Interviewer: The target is a DUF892 family protein from an Actinomycetes bacterium: MAVPGKTIESPRELFFNKLGAALTMEETILELLEKLQEEAHDPALRRNLKQHHRETQGHVENLNQVFTALGRKPEEQPCPAIEGLKKEGDQLLGRVGESLVDSAILDGVIETEHYEIAVYDALIIKAERMGDDDVIALLNENIEEEEATLKKAIAAAEQFAKTTVRQTA

The starting nanobody, numbered sequentially rather than by an antibody scheme, is: EVQLVESGGGLVQAGGSLRLFCAASGFTVGDHTMAWLRQAPGKRREWVALIYLGRPNFYADSVKDRFTISRDNAKNTVSLQMNSLKPEDTAIYFCARLRIRGGRLWGQGTQVTVSS

Computed backbone of the complex, before any changes:
Amino acid sequence: MAVPGKTIESPRELFFNKLGAALTMEETILELLEKLQEEAHDPALRRNLKQHHRETQGHVENLNQVFTALGRKPEEQPCPAIEGLKKEGDQLLGRVGESLVDSAILDGVIETEHYEIAVYDALIIKAERMGDDDVIALLNENIEEEEATLKKAIAAAEQFAKTTVRQTA
Amino acid sequence: EVQLVESGGGLVQAGGSLRLFCAASGFTVGDHTMAWLRQAPGKRREWVALIYLGRPNFYADSVKDRFTISRDNAKNTVSLQMNSLKPEDTAIYFCARLRIRGGRLWGQGTQVTVSS
């Protein structure tokens, strides 16, 4: 078994490793959102992607502050999962016809938001044992915005599914 | 303008119960994680309970199974039911909206005093 990097031996080191992976995750999502804003056709979807890009900038800021609150310099770690999600989304967008672009974008948004929420859930579980109220507040702000985005994405996907079926029938 | 106003504090005998209320104005409590914290004389402020949007509620070990946090979206309030009170629960209790950007919002606090 190949084990890149050093062995993680403590709960504190595990937390910082996962925190660094979340930082990489959010920075990758910023790039993705910039591309998706240009690809989306529906004006409301474009507006929501632009809003979420601003929120995601805030998420990066909050993650940096979690490091600082705990006496560490921010340190990125690899996040292969987000790279896979991005690659899959890029490949799908290259294969769909124009009338399916927005639906494909929404599928990727829903998938990505679920991954982000899982990441933040795990971080918050650990933060609850640390007793630092700023750390919990910073992570909670991020997960709340991801949950709100997921809700909007699901609602939009439901609408597109109904409208597309009617038009093609 | 957003505000949080706590009420329901007072003097109670050990073993008794109290219910604290937190009334919010200027925002909807159902859209935010809300919390109760407390500060005893000479001690640091500590988490008591959090009510999240999509996660199980969190309770400090010292109050678990005795305290229950809940919200009433119709009244735009958060409450803390405190049962089996102990003298160690004596503190000023604060309601908070848990956010960093735009500032964390606090109430003025309500005093709870548990006598032996």

Designer: All structures and binding outcomes here are predictions, with no measurements behind them.

Interviewer: Does predicted binding rise with T33K/R55Y/R101D?

Designer: No, it falls sharply. In the starting binder, Thr33 hydrogen-bonds to target Asn140 and Glu144, Arg55 forms salt bridges with target Asp121 and Glu128, and Arg101 with target Glu141 and Glu145. The mutant has no reliable pose. Losing two arginines beside these acids probably hurts, but no replacement is isolated.

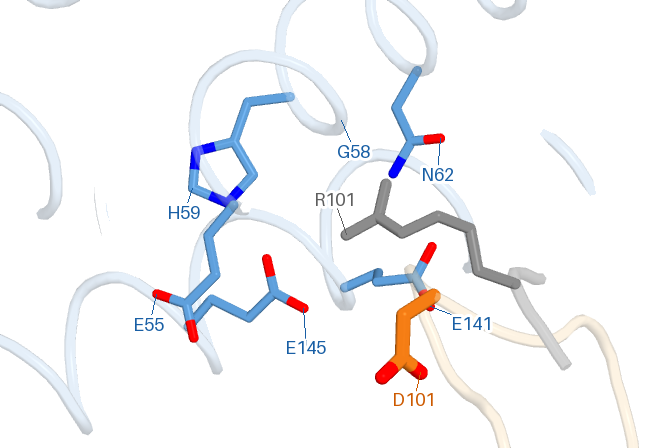
R101D is overlaid on the earlier pose near target Glu141 and Glu145, with the old side chain gray, the new orange and target residues blue. Dashes in these pictures mark polar contacts in a single prediction; the text goes by what most predictions agree on, which may be fewer bonds.

Interviewer: Is Y52D/F58R/R101K beneficial, detrimental or neutral?

Designer: Highly detrimental in the prediction, with no trustworthy placement. The binder's original Tyr52 rests against target Ile124 and hydrogen-bonds to Glu128, which binder Phe58 also touches. An aspartate at 52 might repel that glutamate, though all three replacements could contribute.

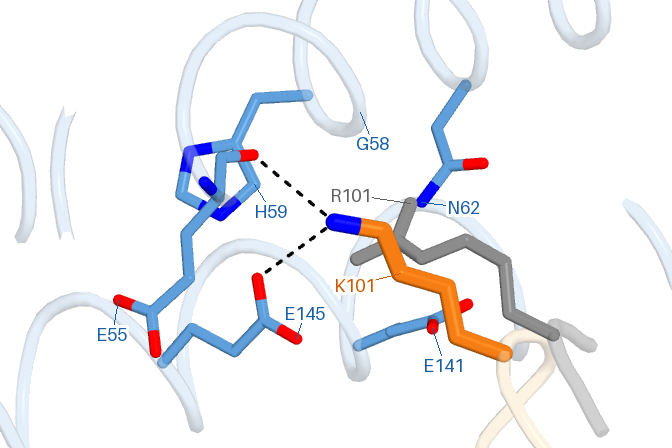
R101K is shown near target Gly58, Glu141 and Glu145.

Interviewer: Up, down or flat: where does T33Y send predicted binding?

Designer: Far down, and the pose becomes uncertain. The small Thr33 in CDR1 bonds to target Asn140 and Glu144. Tyrosine keeps a hydroxyl, but is probably too bulky to place it there.

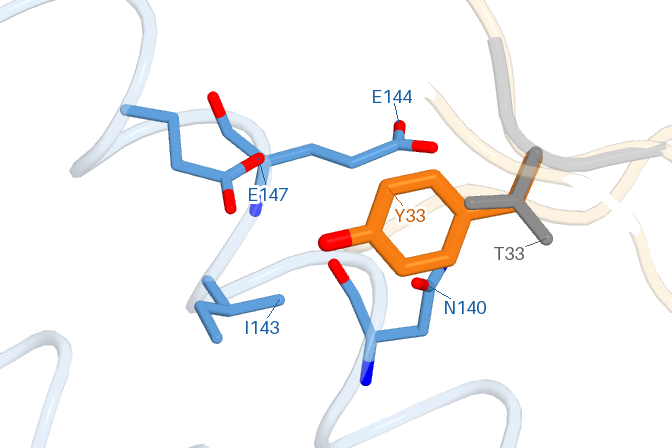
T33Y is overlaid on the earlier pose near target Asn140 and Glu144.

Interviewer: Is F58D/I100M/R104F a gain, a loss or neutral?

Designer: A large predicted loss, without a dependable pose. Beforehand, binder Phe58 lies against target Glu128, binder Ile100 covers target Ala137 and Leu138, and binder Arg104 pairs with target Asp133 and Asp134. Adding an acid while removing a positive charge plausibly suits this acidic surface poorly.

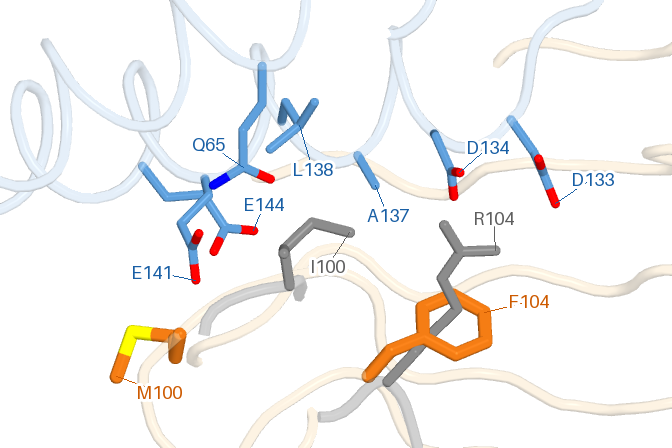
R104F and I100M are overlaid on the earlier pose near target Asp133, Asp134, Ala137 and Leu138.

Interviewer: Which should bind more tightly, R55K or the current lead?

Designer: The current lead, still the starting design, is predicted to win by far. Lysine keeps the charge but yields no convincing pose. Arginine's longer reach and forked tip may be needed to span target Asp121 and Glu128.

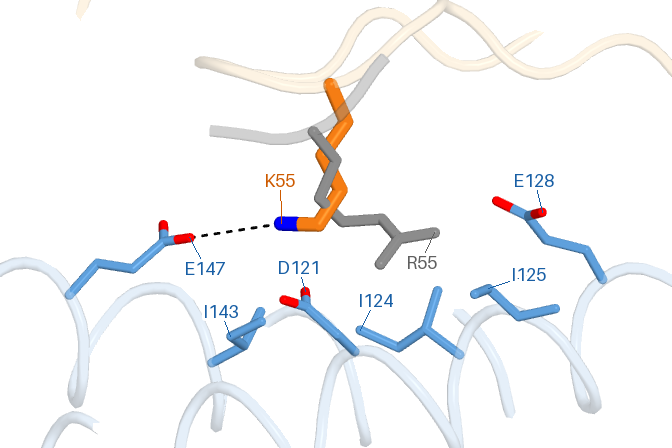
R55K is shown with target Asp121, Ile124 and Glu128.

Interviewer: Would you rate R55M positive, negative or null for affinity?

Designer: Strongly negative, as predicted affinity goes, and again the placement is unresolved. Methionine could mimic arginine's contact with target Ile124 but neither salt bridge, suggesting that a long nonpolar chain is insufficient.

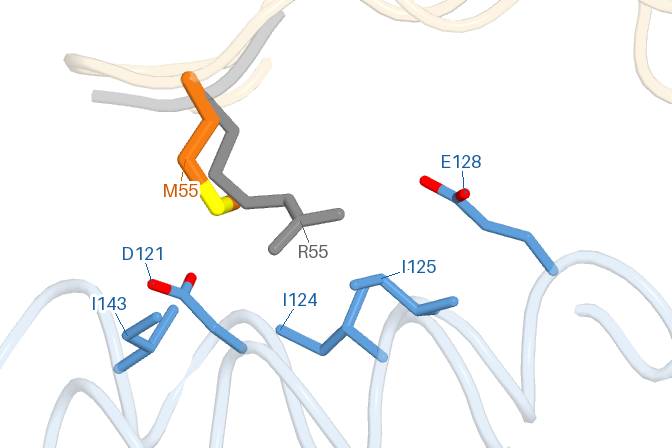
R55M is overlaid on the earlier pose near target Asp121, Ile124 and Glu128.

Interviewer: Does predicted binding rise with D31E/G54F/L98P?

Designer: Yes, it rises greatly, making this the current lead. Binder Phe54 lies against target Glu147, which glycine only grazed. Binder Pro98 keeps leucine's contact with target Ala137 and adds packing and a backbone hydrogen bond to Asn140. Binder Glu31 makes no lasting contact, but neighboring His32 gains a hydrogen bond to target Glu144. Together, these gains apparently outweigh losses that include binder Arg99's salt bridges.

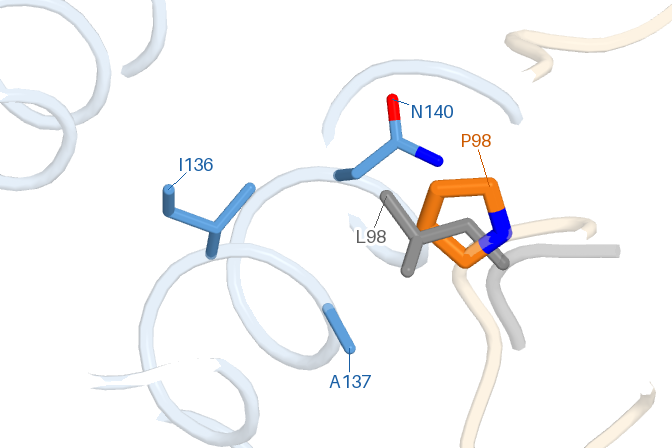
L98P is shown with target Ile136, Ala137 and Asn140.

Interviewer: Which label fits F58R: beneficial, detrimental or neutral?

Designer: Severely detrimental, by prediction. Binder Phe58 rests on target Glu128, so arginine looks like a natural partner, yet no reliable pose emerges. The contacts don't explain why.

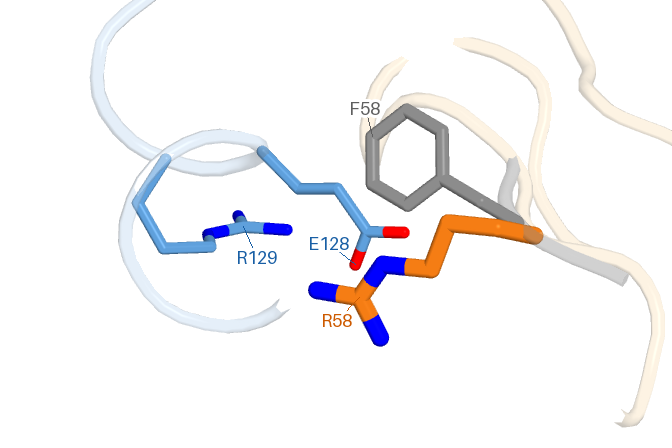
F58R is overlaid on the earlier pose near target Glu128 and Arg129.

Interviewer: Is modelled binding up, down or flat with F54R/P98L/R104P?

Designer: Down. Binder Arg54 trades ring packing for salt bridges with target Asp121 and Glu147. However, position 98 loses its backbone bond to target Asn140, position 104 its salt bridge with target Asp134, and binder His32 its bond to target Glu144. The new charge pairs seem not to compensate.

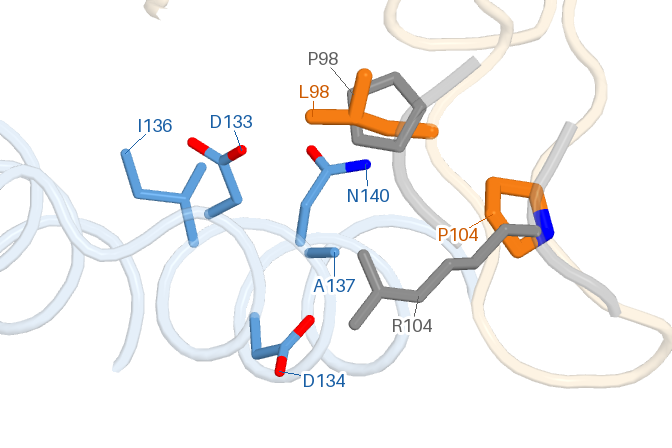
P98L and R104P are shown with target Asp134, Ala137 and Asn140.

Interviewer: Gain, loss or neutral for F58R/P98F/R99T?

Designer: A predicted gain, and it becomes the current lead. Binder Arg58 now forms a salt bridge with target Glu128. Binder Phe98 gives up the bond to target Asn140 but covers nonpolar Ile136 and Ala137, while position 99 stays peripheral. In the framework, Leu37 meets target Asp133 and Arg45 pairs with target Asp134. Since F58R alone fares badly, its effect appears to depend on the accompanying replacements.

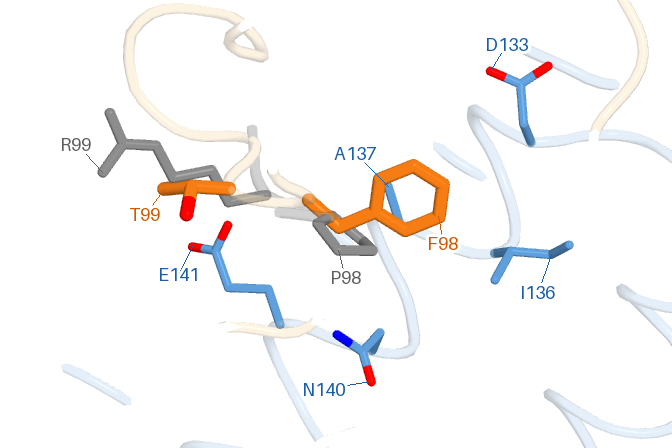
P98F and R99T are shown with target Ile136, Ala137 and Glu141.

Interviewer: Which is expected to bind more tightly, L53M/F98H/T99S or the current lead?

Designer: The current lead, by a wide margin. Binder His98 adds hydrogen bonds to target Asp133 and Asn140, and binder Ser99 adds one to target Glu141. But position 53 nearly loses touch with target Glu144, binder Thr33 releases target Asn140, and binder Arg45 loses its bridge to target Asp133. The new bonds may not repay those losses.

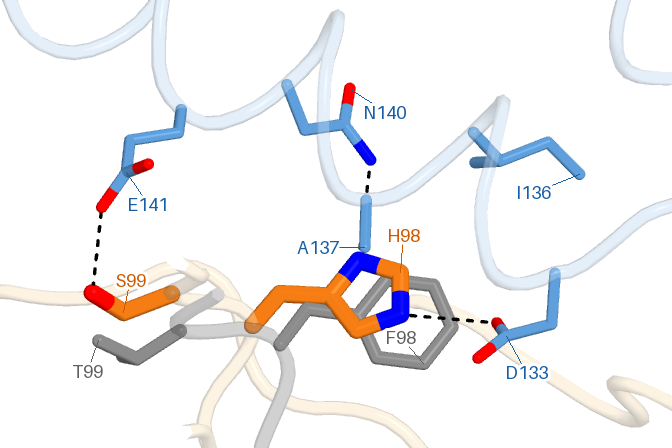
F98H and T99S are shown with target Asp133, Asn140 and Glu141.

Interviewer: Is R101K positive, negative or null for predicted affinity?

Designer: Null, most likely, so the current lead stays. Binder Arg101 touches target Gly58 and pairs with Glu141; lysine instead pairs with target Glu145 and uses its backbone to bond to Glu141. One charge pair seems to substitute for another.

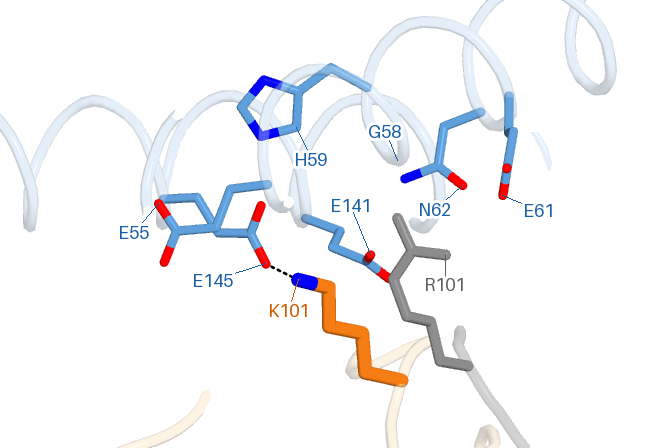
R101K is shown with target Gly58, Glu141 and Glu145.

Interviewer: Does predicted binding rise with L50R/F54T/I100V?

Designer: No, it falls steeply. Binder Arg50 gains salt bridges with target Glu128 and Asp133 but abandons leucine's packing against Ile136. The smaller binder Thr54 only brushes target Glu147, and binder Val100 keeps only target Leu138. Framework Arg45 also loses both salt bridges, so the mutant seems to sacrifice packing just to relocate charge pairs.

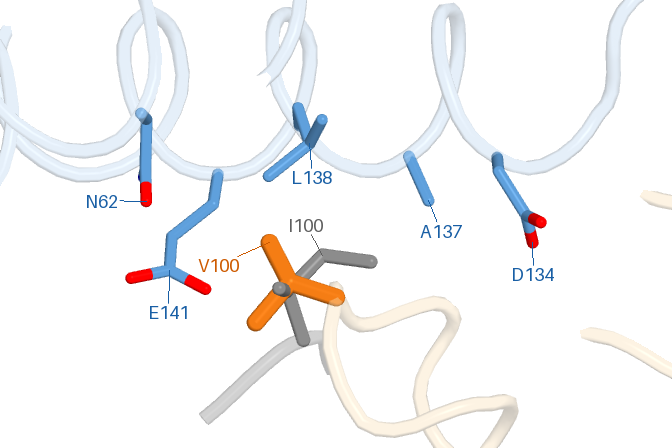
I100V is shown with target Ala137, Leu138 and Glu141.

Interviewer: Would you call I100P beneficial, detrimental or neutral?

Designer: Beneficial in the prediction, and it becomes the current lead. Proline gives up isoleucine's contacts with target Ala137 and Leu138 and scarcely reaches Glu141. Elsewhere, binder Tyr52, Phe98 and Arg104 gain packing against target Ile136, Asn140 and Asp134, respectively. Proline may shape CDR3 so that other residues seat better.

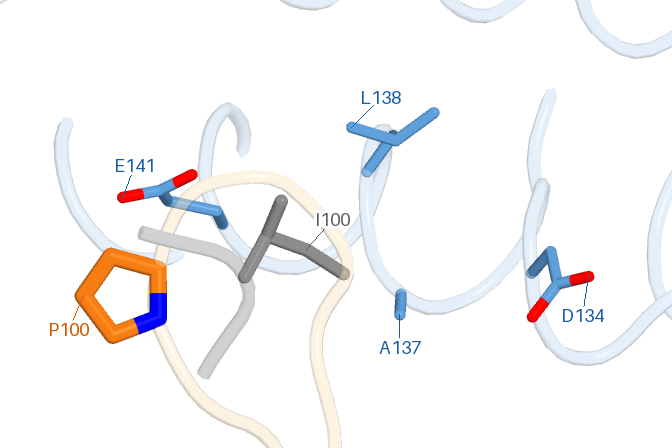
I100P is shown with target Ala137, Leu138 and Glu141.

Interviewer: Does Y52T move predicted binding up, down or leave it flat?

Designer: Down. Binder Tyr52 bonds to target Glu128 and lies against Ile136 and Asn140, whereas threonine touches Glu144 instead. The neighboring binder backbone gains bonds to that glutamate, but binder Thr33 loses its own. Threonine is probably too short to do the ring's job.

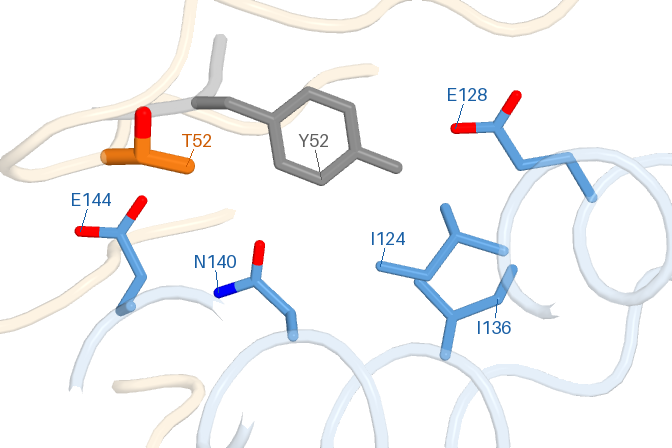
Y52T is shown with target Glu128, Ile136, Asn140 and Glu144.

Interviewer: Which design is best overall?

Designer: The one carrying D31E/G54F/F58R/L98F/R99T/I100P, predicted to be far better than the start, with a confidently modelled interface: EVQLVESGGGLVQAGGSLRLFCAASGFTVGEHTMAWLRQAPGKRREWVALIYLFRPNRYADSVKDRFTISRDNAKNTVSLQMNSLKPEDTAIYFCARFTPRGGRLWGQGTQVTVSS

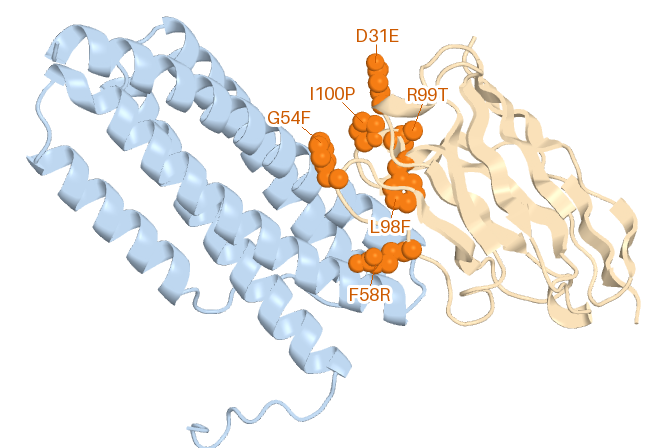
The final complex shows the target in pale blue, the binder in pale orange and the changed side chains as orange spheres.

Interviewer: What does this target want from a binder?

Designer: The predictions favor well-placed positive charges along its acidic helices. Binder Arg55 pairs with target Asp121 and Glu128, and neither lysine nor methionine substitutes. Binder Arg45 and Arg104 engage target Asp133 and Asp134. Binder Arg101 ends up paired with target Glu61, though lysine is tolerated there before I100P. Arginine at 58 is favored only alongside P98F/R99T.

They also favor rings at binder positions 52 and 98 over target Ile136 and Asn140, another at 54 against target Glu144 and Glu147, a small hydrogen-bonding threonine at 33, and proline at 100. The binder's Trp47, Leu50 and Leu53 add packing, and its Asp61 pairs with target Arg129. Support for the phenylalanines comes only from combined replacements.

They argue against bulk at 33, shrinking Tyr52, acids facing the target's acids, and trading established packing for extra polar contacts.